The target is an LptA/OstA family protein from Pedomonas: MRWWLAAMTAMAVSGGTVLGAQAAQAQGISALKRHDTNATIDVNADRIEVRDRENLALFQGNVKVDQADMTLEANTVRVYYDRGQAESLVIQRIDANGNVRLTSPSERAVGNYGIYDVRQRQITLVGNVRLTKGDSTLNGDRLQVNLESGVMRLDGAPAVAGQSSSRVTGRFVVPPRDDQTNSQ

The starting design is a 69-residue minibinder: RRRRRRRRLRRARRLYRSFKREYRAARDDGDDRYVIRARDGSANIRISARDLLELIYFFRYGDDDDDDD

The two are predicted to dock like this:
Amino acid sequence: MRWWLAAMTAMAVSGGTVLGAQAAQAQGISALKRHDTNATIDVNADRIEVRDRENLALFQGNVKVDQADMTLEANTVRVYYDRGQAESLVIQRIDANGNVRLTSPSERAVGNYGIYDVRQRQITLVGNVRLTKGDSTLNGDRLQVNLESGVMRLDGAPAVAGQSSSRVTGRFVVPPRDDQTNSQ
Amino acid sequence: RRRRRRRRLRRARRLYRSFKREYRAARDDGDDRYVIRARDGSANIRISARDLLELIYFFRYGDDDDDDD
Repeated sequence: MRWWLAAMTAMAVSGGTVLGAQAAQAQGISALKRHDTNATIDVNADRIEVRDRENLALFQGNVKVDQADMTLEANTVRVYYDRGQAESLVIQRIDANGNVRLTSPSERAVGNYGIYDVRQRQITLVGNVRLTKGDSTLNGDRLQVNLESGVMRLDGAPAVAGQSSSRVTGRFVVPPRDDQTNSQ
Repeated sequence: RRRRRRRRLRRARRLYRSFKREYRAARDDGDDRYVIRARDGSANIRISARDLLELIYFFRYGDDDDDDD
């Protein structure tokens, strides 16, 4: 049914449960759309190690990275840098590993591994991802956030071996729907 | 502006002194890594990414002439 469009799709998602495995994507607009990616990045850590031949700055222990209203926490963070213009070094990518937590004013996400691709202005969290916004909690395997458009995409994961929550693929609903009762 | 740049450079220079000692120790052992420690023994290090990259650039390309006598 083509006109099923919105209603059928939503109903199928809730009724399916099943197939979370569907990786049916959950999309929405993040409050990070207006994030100032040019803001100063401050890092707190217990230890900083520079491996200059690898263009890598390694931050270890209770790492906290702050940029404007965004905070990223992890056990370990790797900052990859390279030559920029005008005799400068610029960050290419920031990888976070272990108990990764991304916090913004309206959203909180946790996962096992995170990547902030500075050039593409994109954040990816991977591994037992849980996204909380307001009263809603979504679980999946991979979260992508485009910091320019604000588009978020959460993909599902197999729940069997990971012991994460059941195979729930979430749909990040921007406007709430009345036909989407929780109990369906 | 120029005042903010001087302030960042002064902070970076303080970190440079601690960083330089760690760099020499690692280099003497044949390592390609060096470690930054808080000079006052605190367990937490806070640095801006810009300051850190300026320090790394300074170590890589031009450290000698920035030492004022």

The site centres on target strands running from D42 to R51, which pair backbone to backbone with the binder's two strands. The binder's second helix lies over the target's F59, Y81 and L89 and reaches toward D52 and R83. All structures and binding effects here are computed predictions, not experimental findings.

Edited positions always belong to the binder. Each mutant is built from the working design, the best so far, and its edits are kept only if it is predicted to do better.

Binder D32 sits in a loop against target R53, and L52, in the second helix, touches target F59. Does D to W at position 32, together with L to W at position 52, help or hurt? The pair is predicted to hurt badly. The mutant has no reliable placement on the target. Either bulky ring could be responsible.

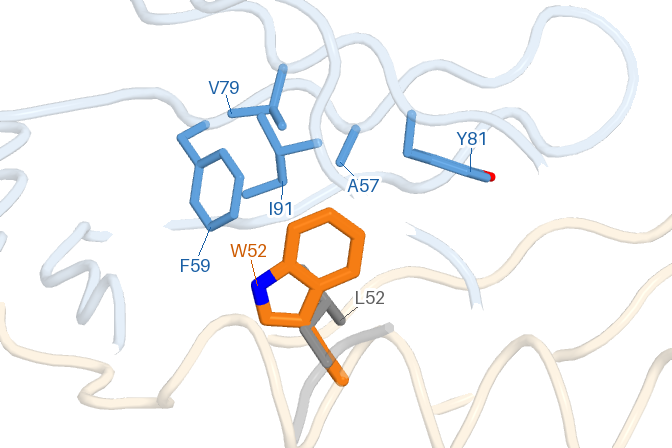
L to W at position 52 near target F59, V79 and Y81, with the old side chain gray, the new one orange and target residues blue. Here and below, any dashes link polar atoms that lie close in one sampled model; a bond that most other predictions lack is treated as absent in the text.

Binder R46, on the second strand, forms a salt bridge with target D42 and rests against N44. Were the binder to carry R to Q at position 46, how would it fare? It is predicted to be on par with the working design. Glutamine loses the salt bridge but keeps the N44 contact, suggesting that this charge pair contributes little.

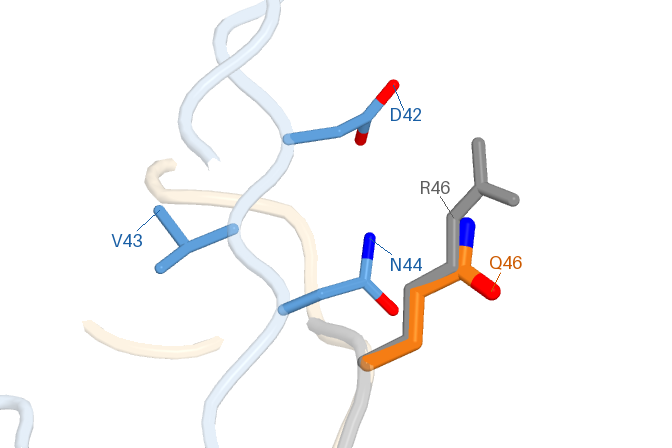
R to Q at position 46, with target D42, V43 and N44.

Does L to W at position 52 alone, replacing the leucine against target F59, make a stronger binder, a weaker one, or neither? The prediction is a much weaker one. Again no dependable complex emerges, so this edit suffices without the change at 32. Tryptophan is probably too large for the space between helix and target.

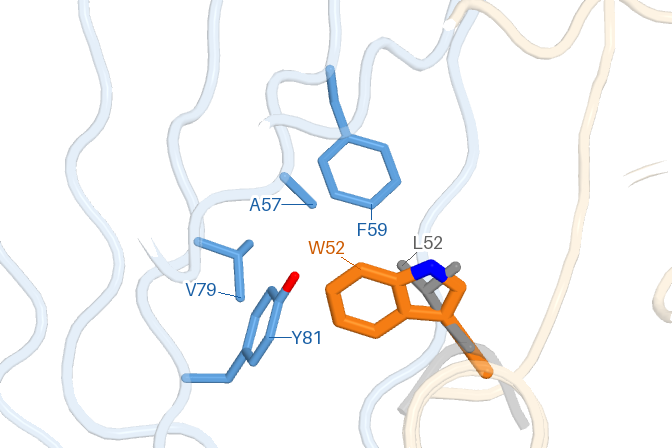
L to W at position 52, with target A57, F59, V79 and Y81.

Binder A49, early in the second helix, touches target I41 and makes a backbone hydrogen bond with it. Is A to L at position 49 enhancing, neutral or detrimental? It is predicted to enhance affinity greatly. Leucine keeps those contacts and reaches target V43, F59, V79 and I91, apparently filling a hydrophobic pocket that alanine leaves mostly empty. L49 joins the working design.

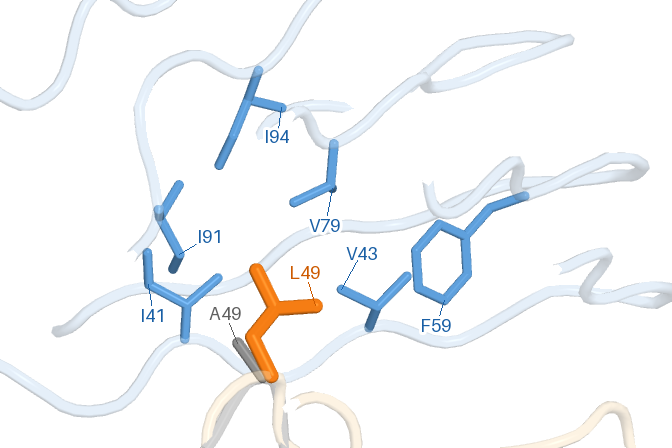
A to L at position 49, with target I41, V43, F59, V79, I91 and I94.

Binder I45 pairs its backbone with target A45 and leans on I48, while L49 occupies the pocket. Does I to L at position 45, with L to F at position 49, help or hurt? Neither, by prediction. L45 adds contacts with target D46 and R47, and F49 extends to V65 and I94. The pocket seems to accept a ring, though the extra contacts bring no net gain and the two edits could offset each other.

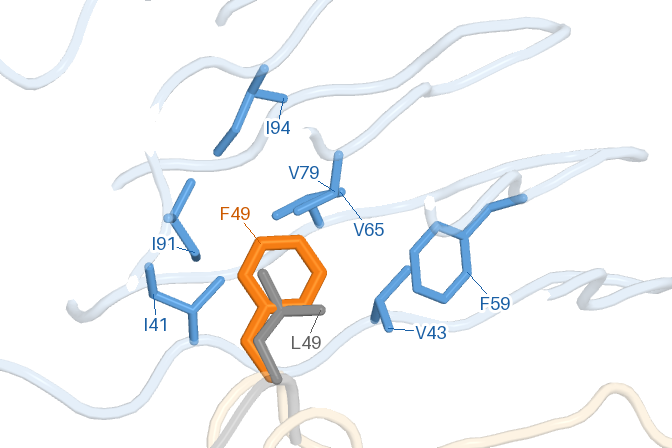
L to F at position 49, with target I41, V43, F59, V65, V79, I91 and I94.

Binder D32 now hydrogen bonds to the backbone of target D52 and R53, and L49 reaches target V43, F59 and V79. How would the binder fare with D to E at position 32 and L to V at position 49? Far worse than the working design, the prediction says. Valine retains only I41 and I91 as partners. Glutamate loses the aspartate's side-chain hydrogen bonds and sits near the like charge of target D52. An underfilled pocket and charge repulsion may both contribute.

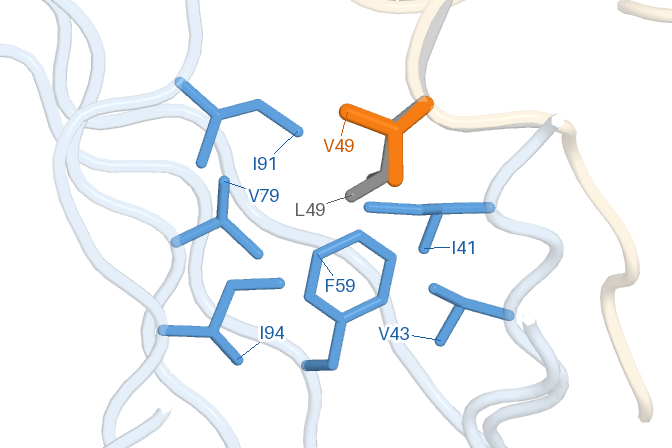
L to V at position 49, with target I41, V43, F59, V79 and I91.

Binder Y34, on the first strand, lies against target V50 and pairs with its backbone. Is the binder stronger, weaker or unchanged with Y to M at position 34? It is predicted to be much weaker. Methionine keeps both interactions, so the contacts do not explain the drop. A flat, rigid ring may support this strand better than a flexible chain.

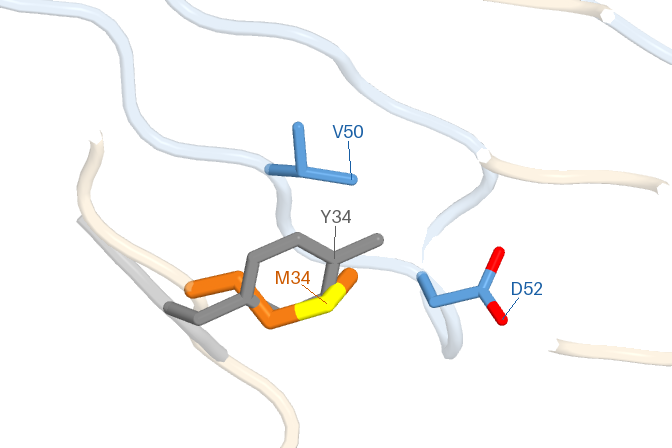
Y to M at position 34, with target V50 and D52.

Binder R27, in the first helix, has no lasting contact with the target. What effect does R to K at position 27 have on affinity? The predicted effect is neutral. Lysine also stays clear of the target and preserves the positive charge, so probably little changes.

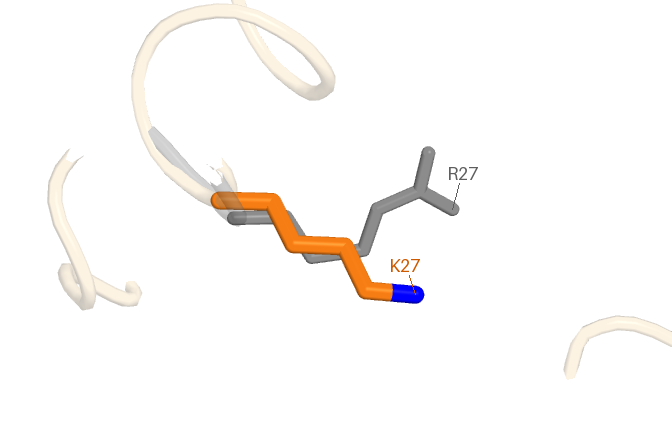
R to K at position 27, with no target residue close enough to be drawn.

Binder L49 and L52 both touch target F59. Does L to A at position 49, with L to E at position 52, help or hurt? It is predicted to hurt severely, and the mutant cannot be placed with confidence. Alanine gives back the gain at 49, but the starting design forms a complex with alanine there, so the lost placement points to E52. Burying a charge against F59 is probably costly.

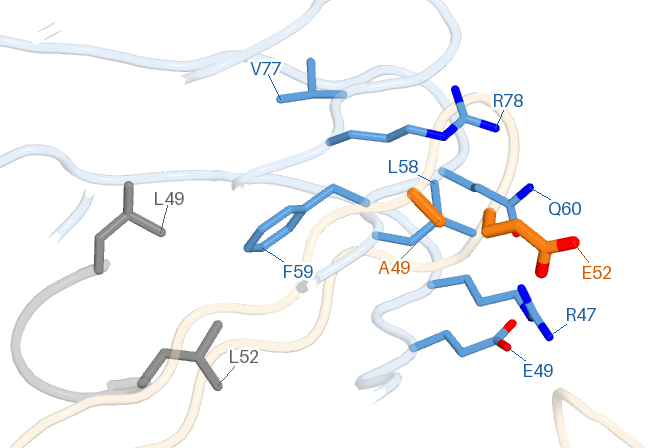
L to A at position 49 and L to E at position 52, laid onto the earlier design's pose, with target residues including L58, F59 and V77.

Binder I47, on the second strand, makes a backbone hydrogen bond with target V43. Were it changed from I to H at position 47, how would the binder compare? It is expected to do far worse, with no well-defined binding arrangement. Isoleucine favors strands and hydrophobic surroundings, so a polar ring may unsettle the pairing or the binder's own fold.

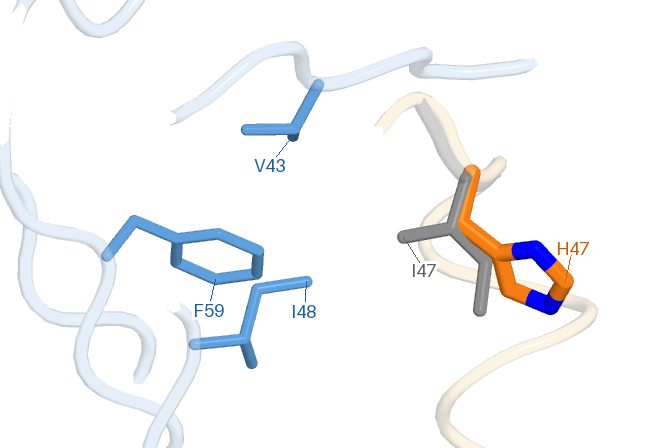
I to H at position 47, with target V43, I48 and F59.

Binder L53, in the second helix, rests on target Y81, L89 and V90. Does L to D at position 53 strengthen binding, weaken it, or leave it unchanged? The prediction is essentially no change. Aspartate gives up Y81 and V90, touches S88 and L89, and hydrogen bonds to the L89 backbone. This spot is probably exposed enough for a polar bond to replace hydrophobic contact.

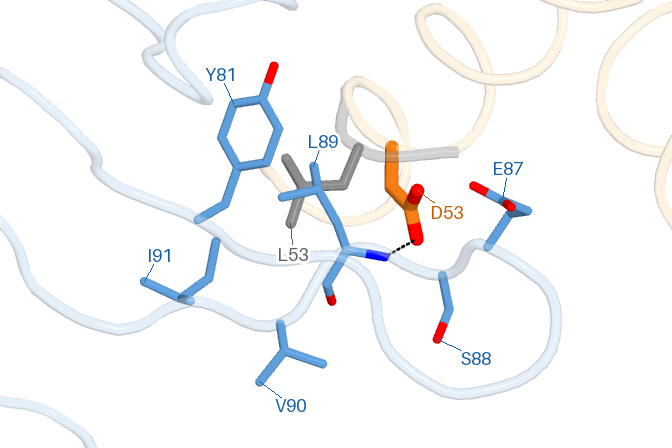
L to D at position 53, with target Y81, S88, L89 and V90.

Binder D29, in the first helix, makes no steady contact, while R37, on the first strand, sits near the like charge of target R47. Is D to R at position 29, with R to E at position 37, enhancing, neutral or detrimental? The pair is predicted to enhance affinity. E37 lies against target R47 and forms a salt bridge, while R29 stays off the target. Turning repulsion into attraction is the likelier cause, though neither edit is tested alone. Both join L49 in the working design.

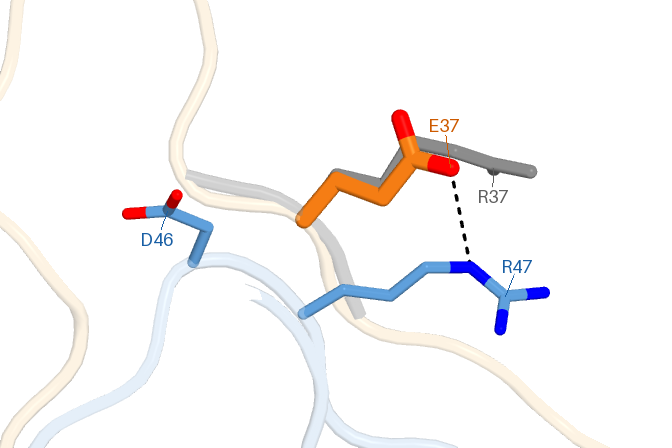
R to E at position 37, with target D46 and R47.

Binder A38, in a loop, touches target D46 and bonds to its backbone. Binder R60, in the second helix, forms a salt bridge with target D52 and hydrogen bonds to N55. Does A to F at position 38, with R to H at position 60, help or hurt? The modelled result is a large loss. F38 loses hold of the target, and H60 only grazes D52. The ring may displace the loop, and histidine probably lacks arginine's reach and charge, but their shares cannot be separated.

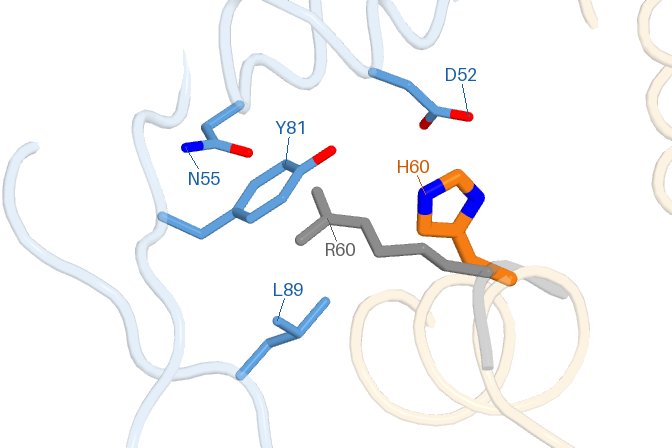
R to H at position 60, with target D52, N55, Y81 and L89.

Binder A26, in the first helix, has no regular target partner. How would the binder fare with A to R at position 26? Far worse than the working design, by prediction. Arginine finds no partner either, but binder F19 shifts from target I48 to V50, and binder Y61 loses its hydrogen bond to target R83. The long side chain may disturb the binder's own packing, although direct contacts cannot establish this.

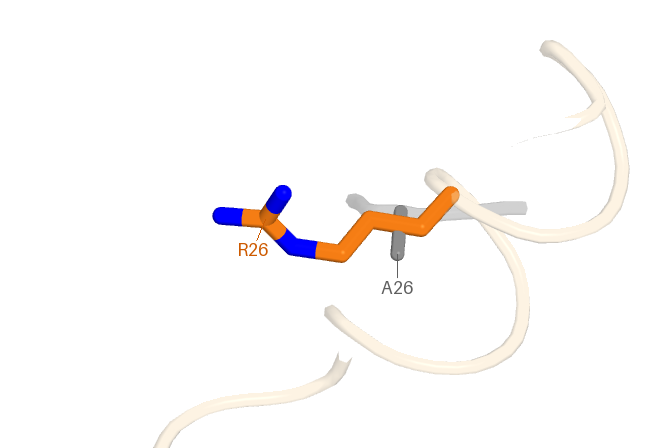
A to R at position 26, with no target residue near enough to be shown.

Binder N44, in the loop before the second strand, touches target A45. Does N to S at position 44 give a stronger binder, a weaker one, or no change? No real change is predicted. Serine only brushes target N44, A45 and D46, suggesting that this side chain carries little of the interface.

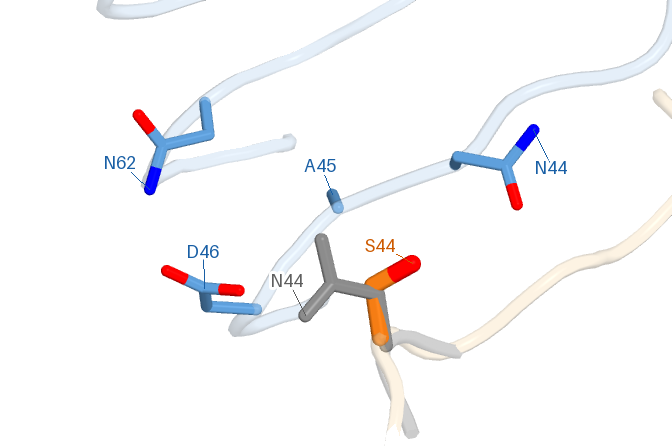
N to S at position 44, with target N44, A45, D46 and N62.

Binder Y34 lies on target V50, and binder R46 contacts target D42 and N44. How does Y to M at position 34, with R to N at position 46, affect affinity? The predicted effect is detrimental. M34 keeps its V50 contacts, while N46 trades the salt bridge for a hydrogen bond to target N44. The earlier single edits make methionine the likelier cause. The loss is smaller than with M34 alone, but the working design has changed since, so N46 cannot be credited.

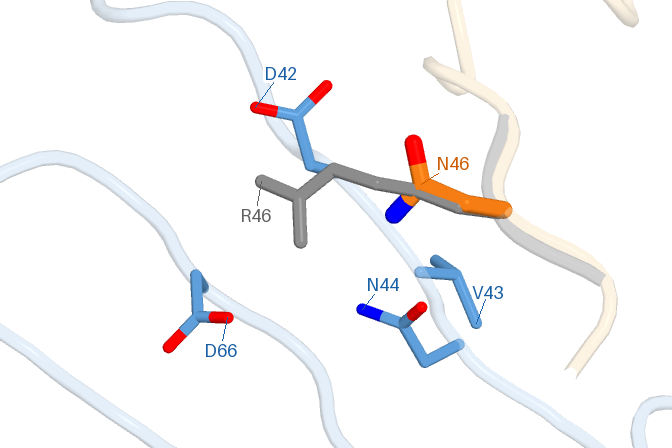
R to N at position 46, with target D42, V43, N44 and D66.

Binder D32 bonds to the backbone of target D52 and R53 and now also forms a salt bridge with R53. Binder I45 meets target A45 and I48. Does D to G at position 32, with I to V at position 45, help or hurt? The pair is predicted to hurt considerably. Glycine retains only the backbone pairing with D52, whereas valine keeps isoleucine's contacts. Losing the aspartate's anchoring is the more plausible cause, though it is not isolated.

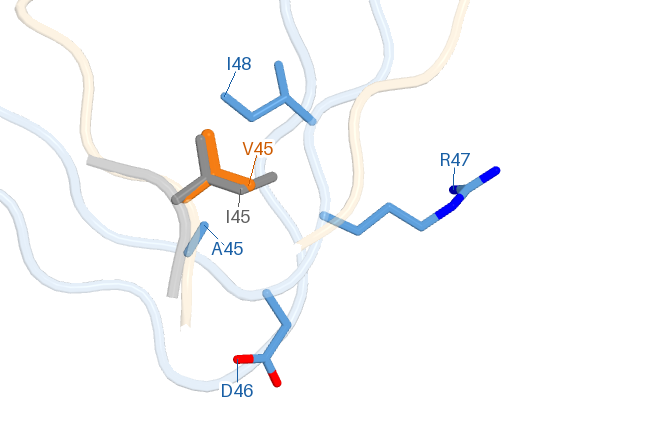
I to V at position 45, with target A45, D46, R47 and I48.

The best design overall carries D to R at position 29, R to E at position 37 and A to L at position 49, and is predicted to bind far better than the start: RRRRRRRRLRRARRLYRSFKREYRAARDRGDDRYVIEARDGSANIRISLRDLLELIYFFRYGDDDDDDD

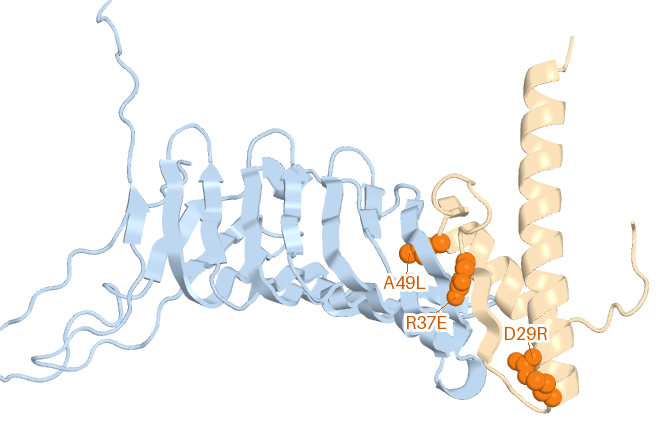
The whole final complex, with the target pale blue, the binder pale orange and the side chains that differ from the start as orange spheres.

The predictions favor a binder that pairs its backbone along target I41 to V50 and fills the pocket lined by target I41, V43, F59, V79 and I91. Leucine at binder position 49 gives the clearest gain. Phenylalanine appears tolerated there, while alanine and probably valine are too small. The predictions also favor leucine at 52, isoleucine at 47 and tyrosine at 34.

Around this core, complementary charges appear useful, although the evidence comes from paired edits: binder E37 facing target R47, D32 facing R53, and R60 facing D52. Binder positions 27, 44, 46 and 53 each accept a substitution with little predicted effect. The predictions argue against bulk or negative charge at 52, histidine at 47, methionine at 34 and arginine at 26, even though that last position does not touch the target.